Nanobody variants against a GntR family regulator from Anaerococcus

The surface this nanobody covers is made of the target's N-terminal strand of loop residues, a second loop, and parts of the neighbouring helices. The target is a GntR family transcriptional regulator from Anaerococcus. All structures here are computed, and every statement about binding is a prediction drawn from a modelled interface, not a measurement.

Target sequence: MFLEIDFKSDLPIYEQIRRGIIIGLANGQINPGDKLPSVREMAENIGINLHTVNKAYKLLEADGVLTMDRRYGSLISEEKNAMKDFDADKISGELDYLLAICKLKGLKKEDFINHINKKWENKND

Starting nanobody: QLQLVESGGGLVQAGGSMRLSCAASRNIINALIGWHRQAPGKQRELVAKISGSSTDYADSVKGRFTISRDNTKNTVYLQMNSLKVEDTAVYYCAALVSPFLPLYWGQGTQVTVSS

Computed backbone of the complex, before any changes:
Amino acid sequence: MFLEIDFKSDLPIYEQIRRGIIIGLANGQINPGDKLPSVREMAENIGINLHTVNKAYKLLEADGVLTMDRRYGSLISEEKNAMKDFDADKISGELDYLLAICKLKGLKKEDFINHINKKWENKND
Amino acid sequence: QLQLVESGGGLVQAGGSMRLSCAASRNIINALIGWHRQAPGKQRELVAKISGSSTDYADSVKGRFTISRDNTKNTVYLQMNSLKVEDTAVYYCAALVSPFLPLYWGQGTQVTVSS
Repeated sequence: MFLEIDFKSDLPIYEQIRRGIIIGLANGQINPGDKLPSVREMAENIGINLHTVNKAYKLLEADGVLTMDRRYGSLISEEKNAMKDFDADKISGELDYLLAICKLKGLKKEDFINHINKKWENKND
Repeated sequence: QLQLVESGGGLVQAGGSMRLSCAASRNIINALIGWHRQAPGKQRELVAKISGSSTDYADSVKGRFTISRDNTKNTVYLQMNSLKVEDTAVYYCAALVSPFLPLYWGQGTQVTVSS
């Protein structure tokens, strides 16, 4: 389950929610057409303010992961539409930074590639 | 289908301590667990929550209450120290096992703090 939230993290709670849902969709824990509760219900369930949940839902809608509809509620989108417009240059930049950290820590290329292979094939947490 | 059973409530004098337990009928390691309370004539309020190893508390109980869990027993605890008369309430355990489901609630346990 992807609902682990660190209330004291430097990572904002809305970003933790956003990432949790994206990861859940990518690893098959969340399916297209799944319905999230309303912003109010989710805020009550987690015990956080409405604004935090609304921000997470709006970011997920902008990511193509969530469709917010007054008639049908907040539905998880098809995987082919998720992250469609995500900036590929951001992926490259994040990878550059991660690789630099790994090299400075003395990690070997082969170990890094092995970890990627393991994580890519892992569909469940 | 998840069942939650609270225990450990009762009568305690102000300044005393009490430990509540919430036993789950199945594994809750990945759930967000909260302790809520409802005093007579008041709205139910969240007083403590735990997600993974991260905990958070209402200001009214911070420093006095501690939430913890024992995953080997599927049990979440609320240690209540320095109890005040205003802590008198029915205490409920709640579990969020999926963002797509409503909370599961226990039936509650009464805590009464006498002066």

Residues are numbered sequentially along each chain, not by an antibody scheme. In the starting model, the binder's CDR2 lies along target I5, D6 and F7 and reaches G47, while CDR1 meets target I46. CDR3 covers the target's first residues, the loop from I30 to L36, and the helical M42 and N45. Each round mutates the template, meaning the best design so far, and is compared with it.

Round 1. Following L96M+F100Y, both in CDR3, the complex is predicted to be less stable. In the template, binder L96 rests on target N45, and binder F100 lies against target I30, D34, K35, L36 and I76. The variant brings a longer, more flexible chain to one site and a hydroxyl to the other. It cannot be placed reliably on the target, and the two effects cannot be separated. Neither mutation is kept.

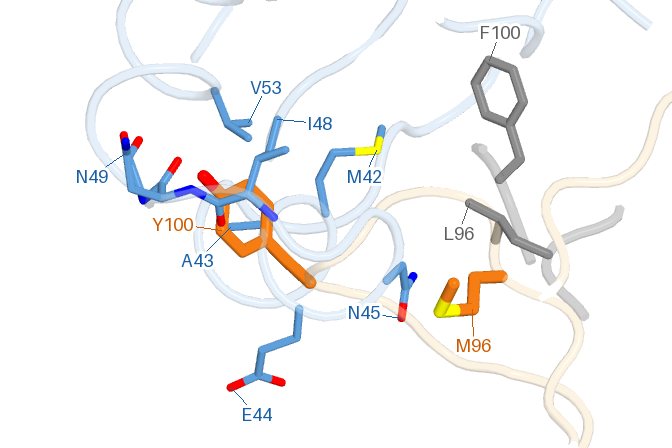
L96M+F100Y laid onto the template's pose, with old side chains in gray, new ones in orange, and target residues including M42, E44 and N45 in blue. In every panel, a dashed line is a polar contact in that particular model; the text counts only contacts that most of the models share.

Round 2. The F100L variant is predicted to associate with the target far more readily than the template. Where the phenylalanine spans several target residues, the leucine touches only D34. Next to it, binder P99 gains target I21 and loses M42. The gain is evidently not a matter of more contact at position 100; a smaller hydrophobic side chain may let CDR3 settle more comfortably. F100L enters the template.

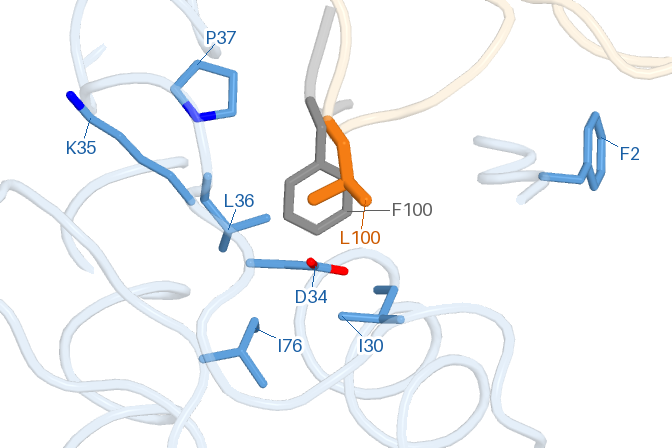
F100L beside target I30, D34, K35, L36 and I76.

Round 3. In the D56N+P99L variant, predicted recognition of the target is poorer than in the template. Binder position 56, in CDR2, loses its charge but stays against target F7. In CDR3, leucine 99 keeps the proline's contacts with target L3 and I21 and trades M1 for M42. Binder S51 also loses its contact with target F7. Either mutation could be responsible, and both are dropped.

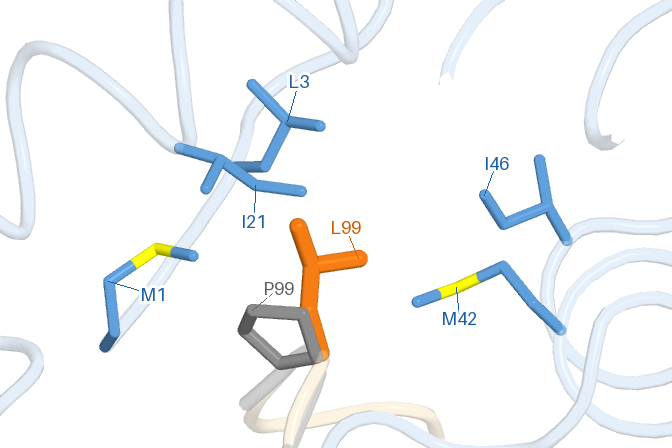
P99L among target M1, L3, I21, M42 and I46.

Round 4. Following N30V+K49I, the modelled complex is far less stable. Binder N30, in CDR1, only grazes target F2. Binder K49, in CDR2, lies against target F7 and hydrogen-bonds to the backbone of G47, which an isoleucine side chain cannot do. With two mutations and no dependable model of the variant, that loss is only one possible cause. The template stands.

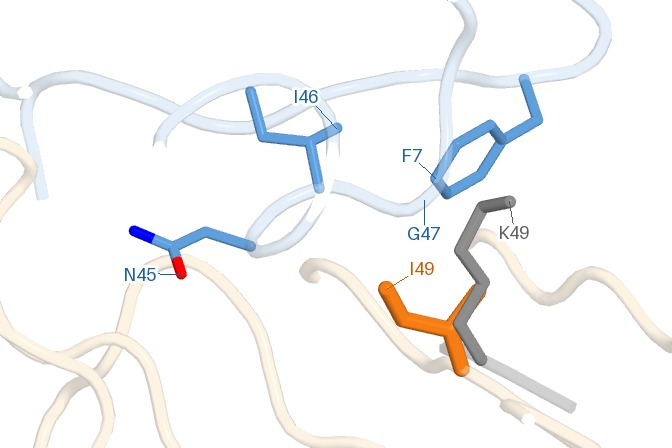
K49I near target F7, N45, I46 and G47.

Round 5. The S51M+P102S variant is expected to associate far less readily than the template. Binder S51, in CDR2, hydrogen-bonds to the backbone of target I5 and fits against I5 and F7, whereas binder P102, in CDR3, hardly reaches target N45. Methionine lacks the hydroxyl and needs more room, which makes it a plausible culprit, though removing the proline could also loosen CDR3. The variant's placement is uncertain, and neither mutation is retained.

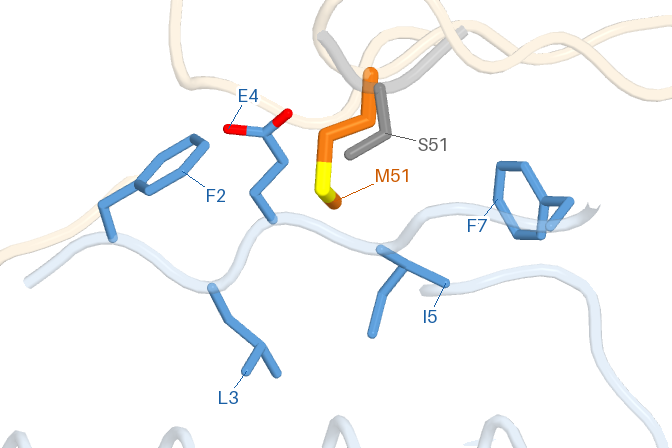
S51M laid onto the template's pose, with target F2, L3, E4, I5 and F7.

Round 6. In the P99I variant, predicted recognition improves over the template. Isoleucine keeps the proline's contacts with target M1, L3 and I21 and adds M42. It also forms a backbone-to-backbone hydrogen bond with target M1, and the adjacent binder S98 now touches M1 and hydrogen-bonds to its backbone. Replacing proline frees a backbone NH and relaxes the loop's geometry, so the gain probably combines backbone pairing with fuller hydrophobic packing. P99I is carried forward.

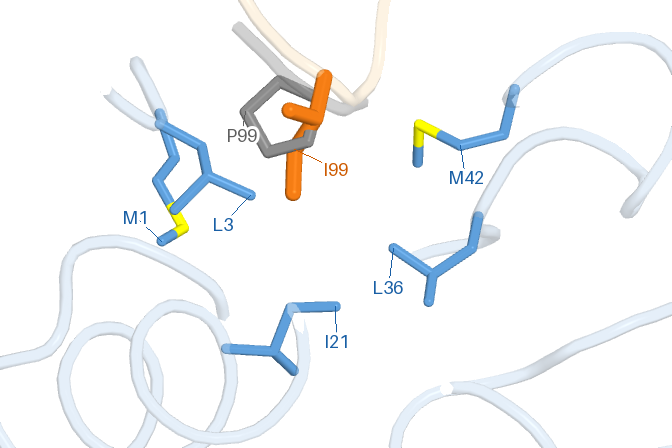
P99I among target M1, L3, I21, L36 and M42.

Round 7. Following L96G, the complex is predicted to be far less stable. The template's leucine lies against target N45, and the variant has no well-defined bound position. Glycine removes the side chain and makes the backbone more flexible, so it may cost both that contact and support for CDR3. L96 stays.

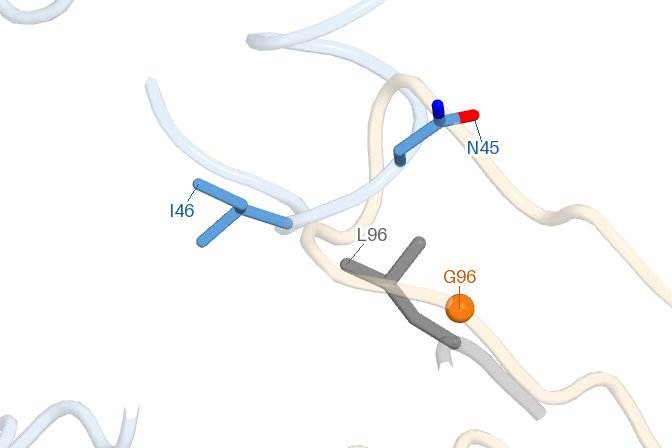
L96G laid onto the template's pose, next to target N45 and I46.

Round 8. The V97I variant is predicted to associate about as readily as the template. Either side chain at this CDR3 position only brushes target M1 and F2, so the extra carbon seems to have little to engage. A new contact between binder L46 and target G47 brings no clear benefit. The template keeps V97.

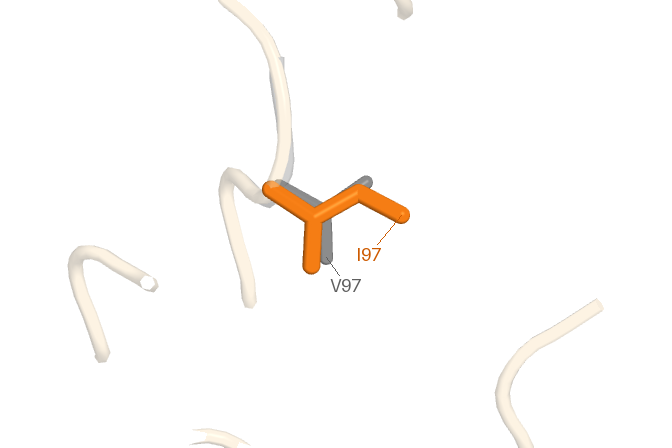
V97I, with no target residue close enough to be drawn.

Round 9. In the T55S variant, computed recognition is about equal to that of the template. Threonine and serine both sit at the margin of target F7 and K8, suggesting that the methyl group at this CDR2 position matters little. The mutation is not adopted.

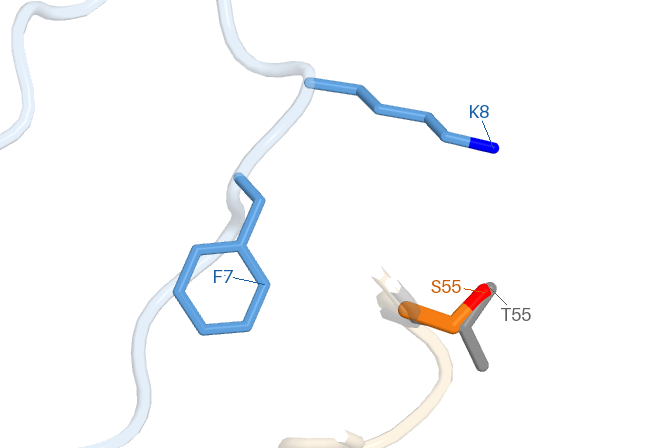
T55S near target F7 and K8.

Round 10. Following I99T, the modelled complex is far less stable. Binder I99 sits among target M1, L3, I21 and M42, all nonpolar. Threonine shares its branching and could in principle make the same backbone bond, but it is shorter and carries a hydroxyl. Although the variant gives no trustworthy contacts, the comparison suggests that this patch needs hydrophobic bulk. I99 is retained.

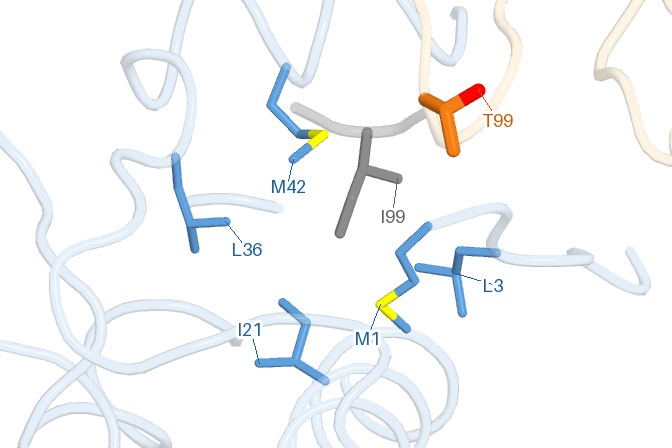
I99T laid onto the template's pose, among target M1, L3, I21, L36 and M42.

Round 11. The L100Q variant is expected to associate far less readily than the template. In the current model, binder L100 lies against target I30, D34 and L36. Glutamine is of broadly similar size, but its amide is probably a poor partner for the two aliphatic residues. No reliable bound arrangement emerges, and L100 stays.

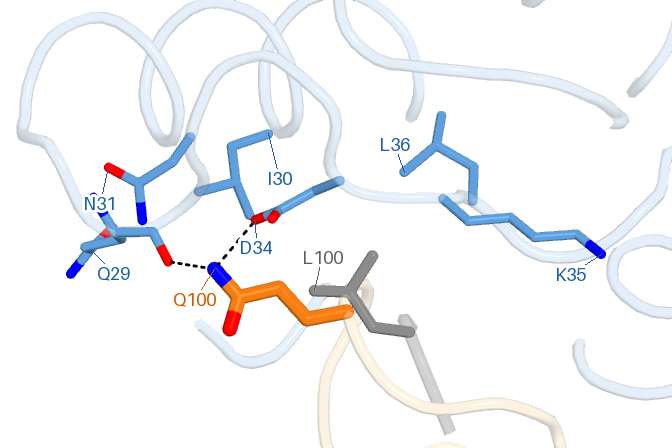
L100Q beside target Q29, I30, N31, D34, K35 and L36.

Round 12. In the K49Y variant, predicted recognition is far poorer than in the template. Lysine offers a slender, flexible chain to target F7 and an amine to the backbone of G47. A rigid ring presumably cannot serve both in the same space, although the variant's own contacts are unresolved. The template keeps K49.

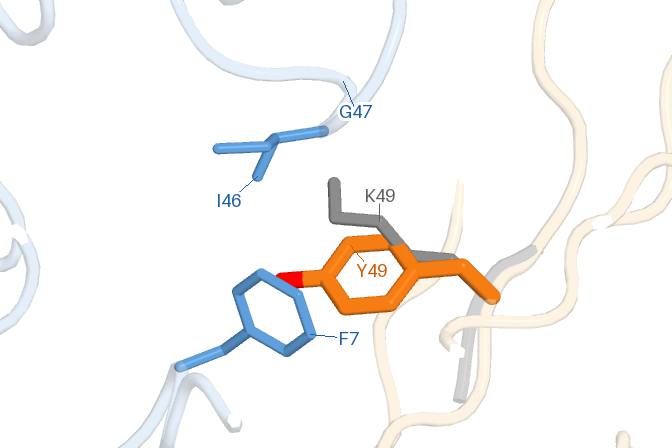
K49Y laid onto the template's pose, with target F7, I46 and G47.

Round 13. Following L32Q+L101D, the complex is predicted to be more stable. In CDR1, the leucine's packing against target I46 gives way to a hydrogen bond from glutamine to the I46 backbone, while binder L96 gains contact with I46. Binder position 101, in CDR3, only skims target N45 as either residue. The new bond is the more visible explanation, but an aspartate at the edge of the interface may also contribute. Both mutations enter the template.

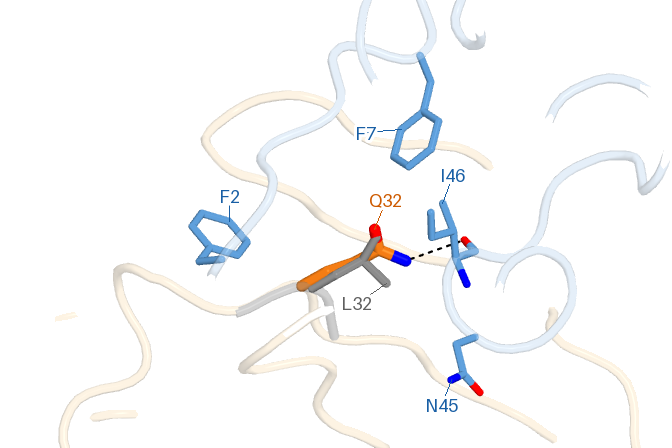
L32Q near target F2, F7, N45 and I46.

Round 14. The A31P+S54R variant is predicted to associate far less readily than the template. Binder A31, in CDR1, scarcely meets target F2. Binder S54, in CDR2, sits against target D6 and hydrogen-bonds both to it and to the backbone of F7. Arginine may be too long for this arrangement despite its complementary charge, and proline may distort CDR1. The variant has no convincing placement, the cause remains open, and both mutations are dropped.

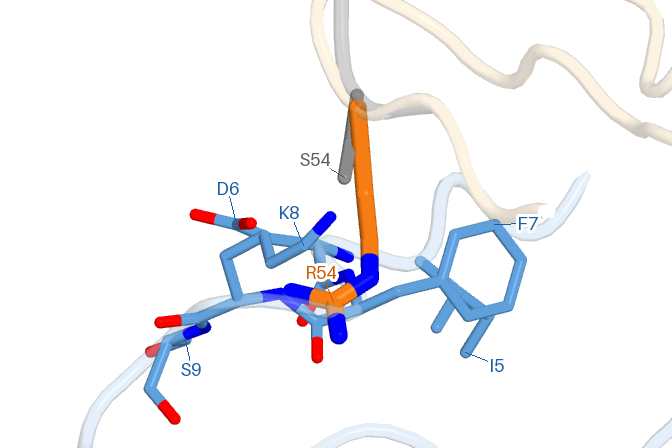
S54R laid onto the template's pose, along target I5, D6, F7, K8 and S9.

Round 15. In the Q32V variant, computed recognition is far poorer than in the template. The hydrogen bond to the backbone of target I46 disappears, and valine makes only glancing contact with target F2 and L3. Leucine and glutamine each reach I46 in their own way, so valine appears too short for this position. Q32 stays.

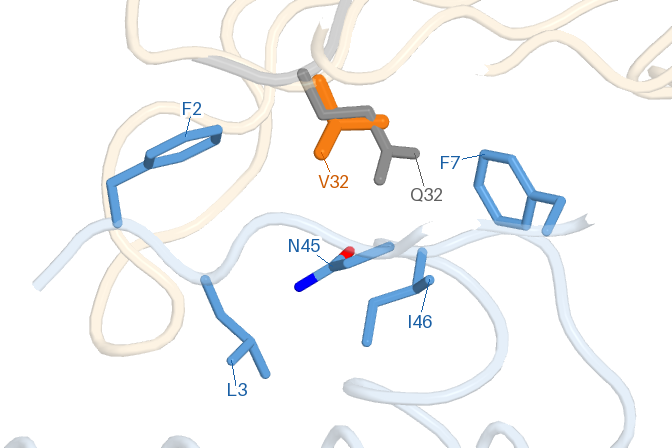
Q32V with target F2, L3, F7, N45 and I46.

Round 16. Following N30V alone, the modelled complex is far less stable. Binder N30 now rests against target F2, while the variant cannot be positioned with confidence. That contact does not explain why valine fares poorly; asparagine may support a CDR1 conformation that a branched residue disfavors. The result also cautions against blaming round 4 on K49I alone. N30 is retained.

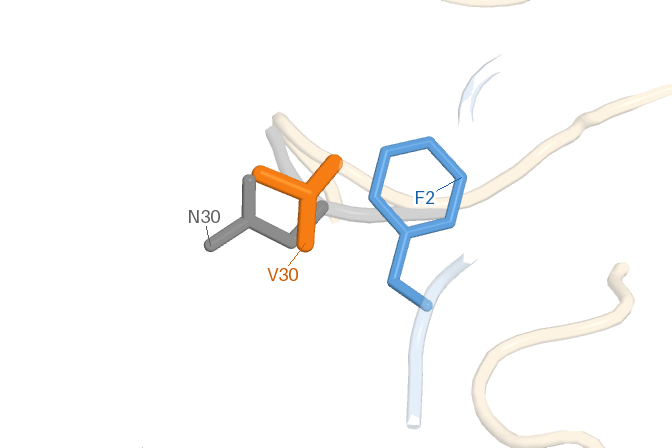
N30V laid onto the template's pose, beside target F2.

Round 17. The S51R variant is expected to associate far less readily than the template. Serine hydrogen-bonds to the backbone of target I5 and touches F7, whereas the arginine variant has no dependable bound model. Together with the methionine of round 5, this suggests that long side chains do not fit so close to the target's backbone. S51 stays.

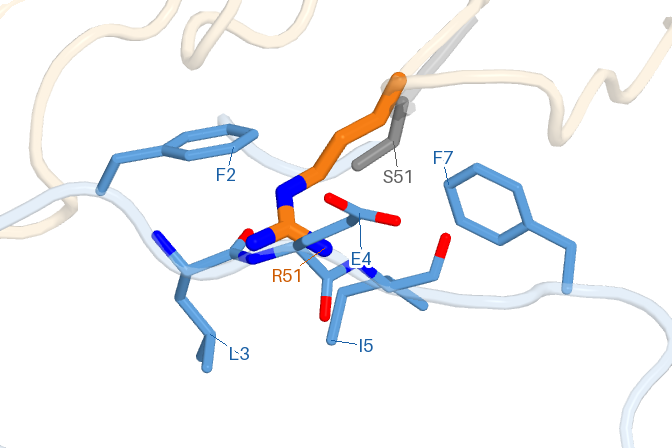
S51R laid onto the template's pose, with target F2, L3, E4, I5 and F7.

Round 18. In the A31N variant, predicted recognition is far poorer than in the template. Alanine only grazes target F2 and the variant's placement is uncertain, so the contacts do not account for the loss. A larger, polar side chain may disturb the shape of CDR1. The template is unchanged.

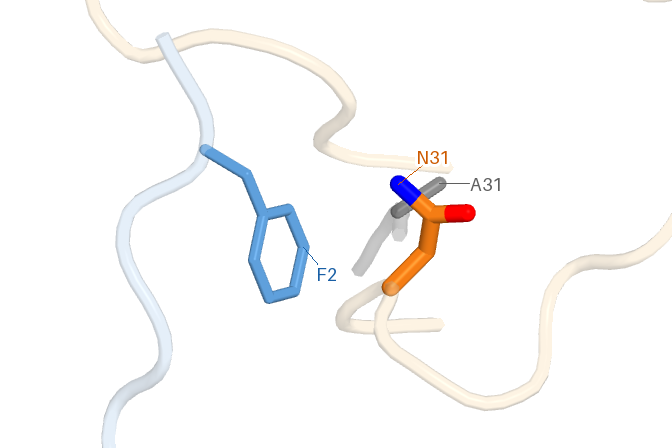
A31N beside target F2.

The best design overall is the template from round 13, which carries L32Q+P99I+F100L+L101D. It is predicted to bind far better than the starting nanobody, and its interface is modelled with confidence.

Final nanobody: QLQLVESGGGLVQAGGSMRLSCAASRNIINAQIGWHRQAPGKQRELVAKISGSSTDYADSVKGRFTISRDNTKNTVYLQMNSLKVEDTAVYYCAALVSILDPLYWGQGTQVTVSS

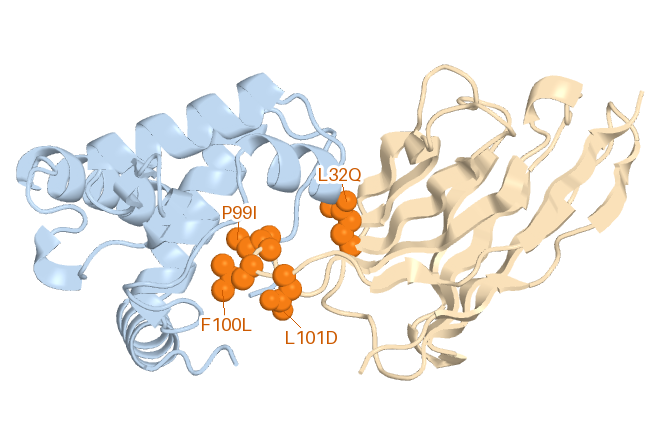
The whole final complex, with the target in pale blue, the binder in pale orange, and the side chains that differ from the start as orange spheres.

Against this target, the predictions favor aliphatic side chains at the main CDR3 contacts. Binder I99 fills the patch of target M1, L3, I21 and M42 and, with S98, bonds to the M1 backbone. Binder L100 suits the loop around target I30 and L36 better than phenylalanine or glutamine, and binder L96 covers target N45 and I46. Polar replacements at 99 or 100 and glycine at 96 are disfavored.

In CDR1 and CDR2, the predictions favor side chains of the right length to hydrogen-bond to the target's backbone: binder Q32 to target I46, K49 to G47, S51 to I5, and S54 to F7, with a further bond to D6. They argue against valine at 32, tyrosine at 49, and long side chains at 51 and possibly 54. Conservative changes at the peripheral positions 55 and 97 make little predicted difference. Light contact does not always mean tolerance, however, and the predictions favor leaving binder N30 and A31 as they are.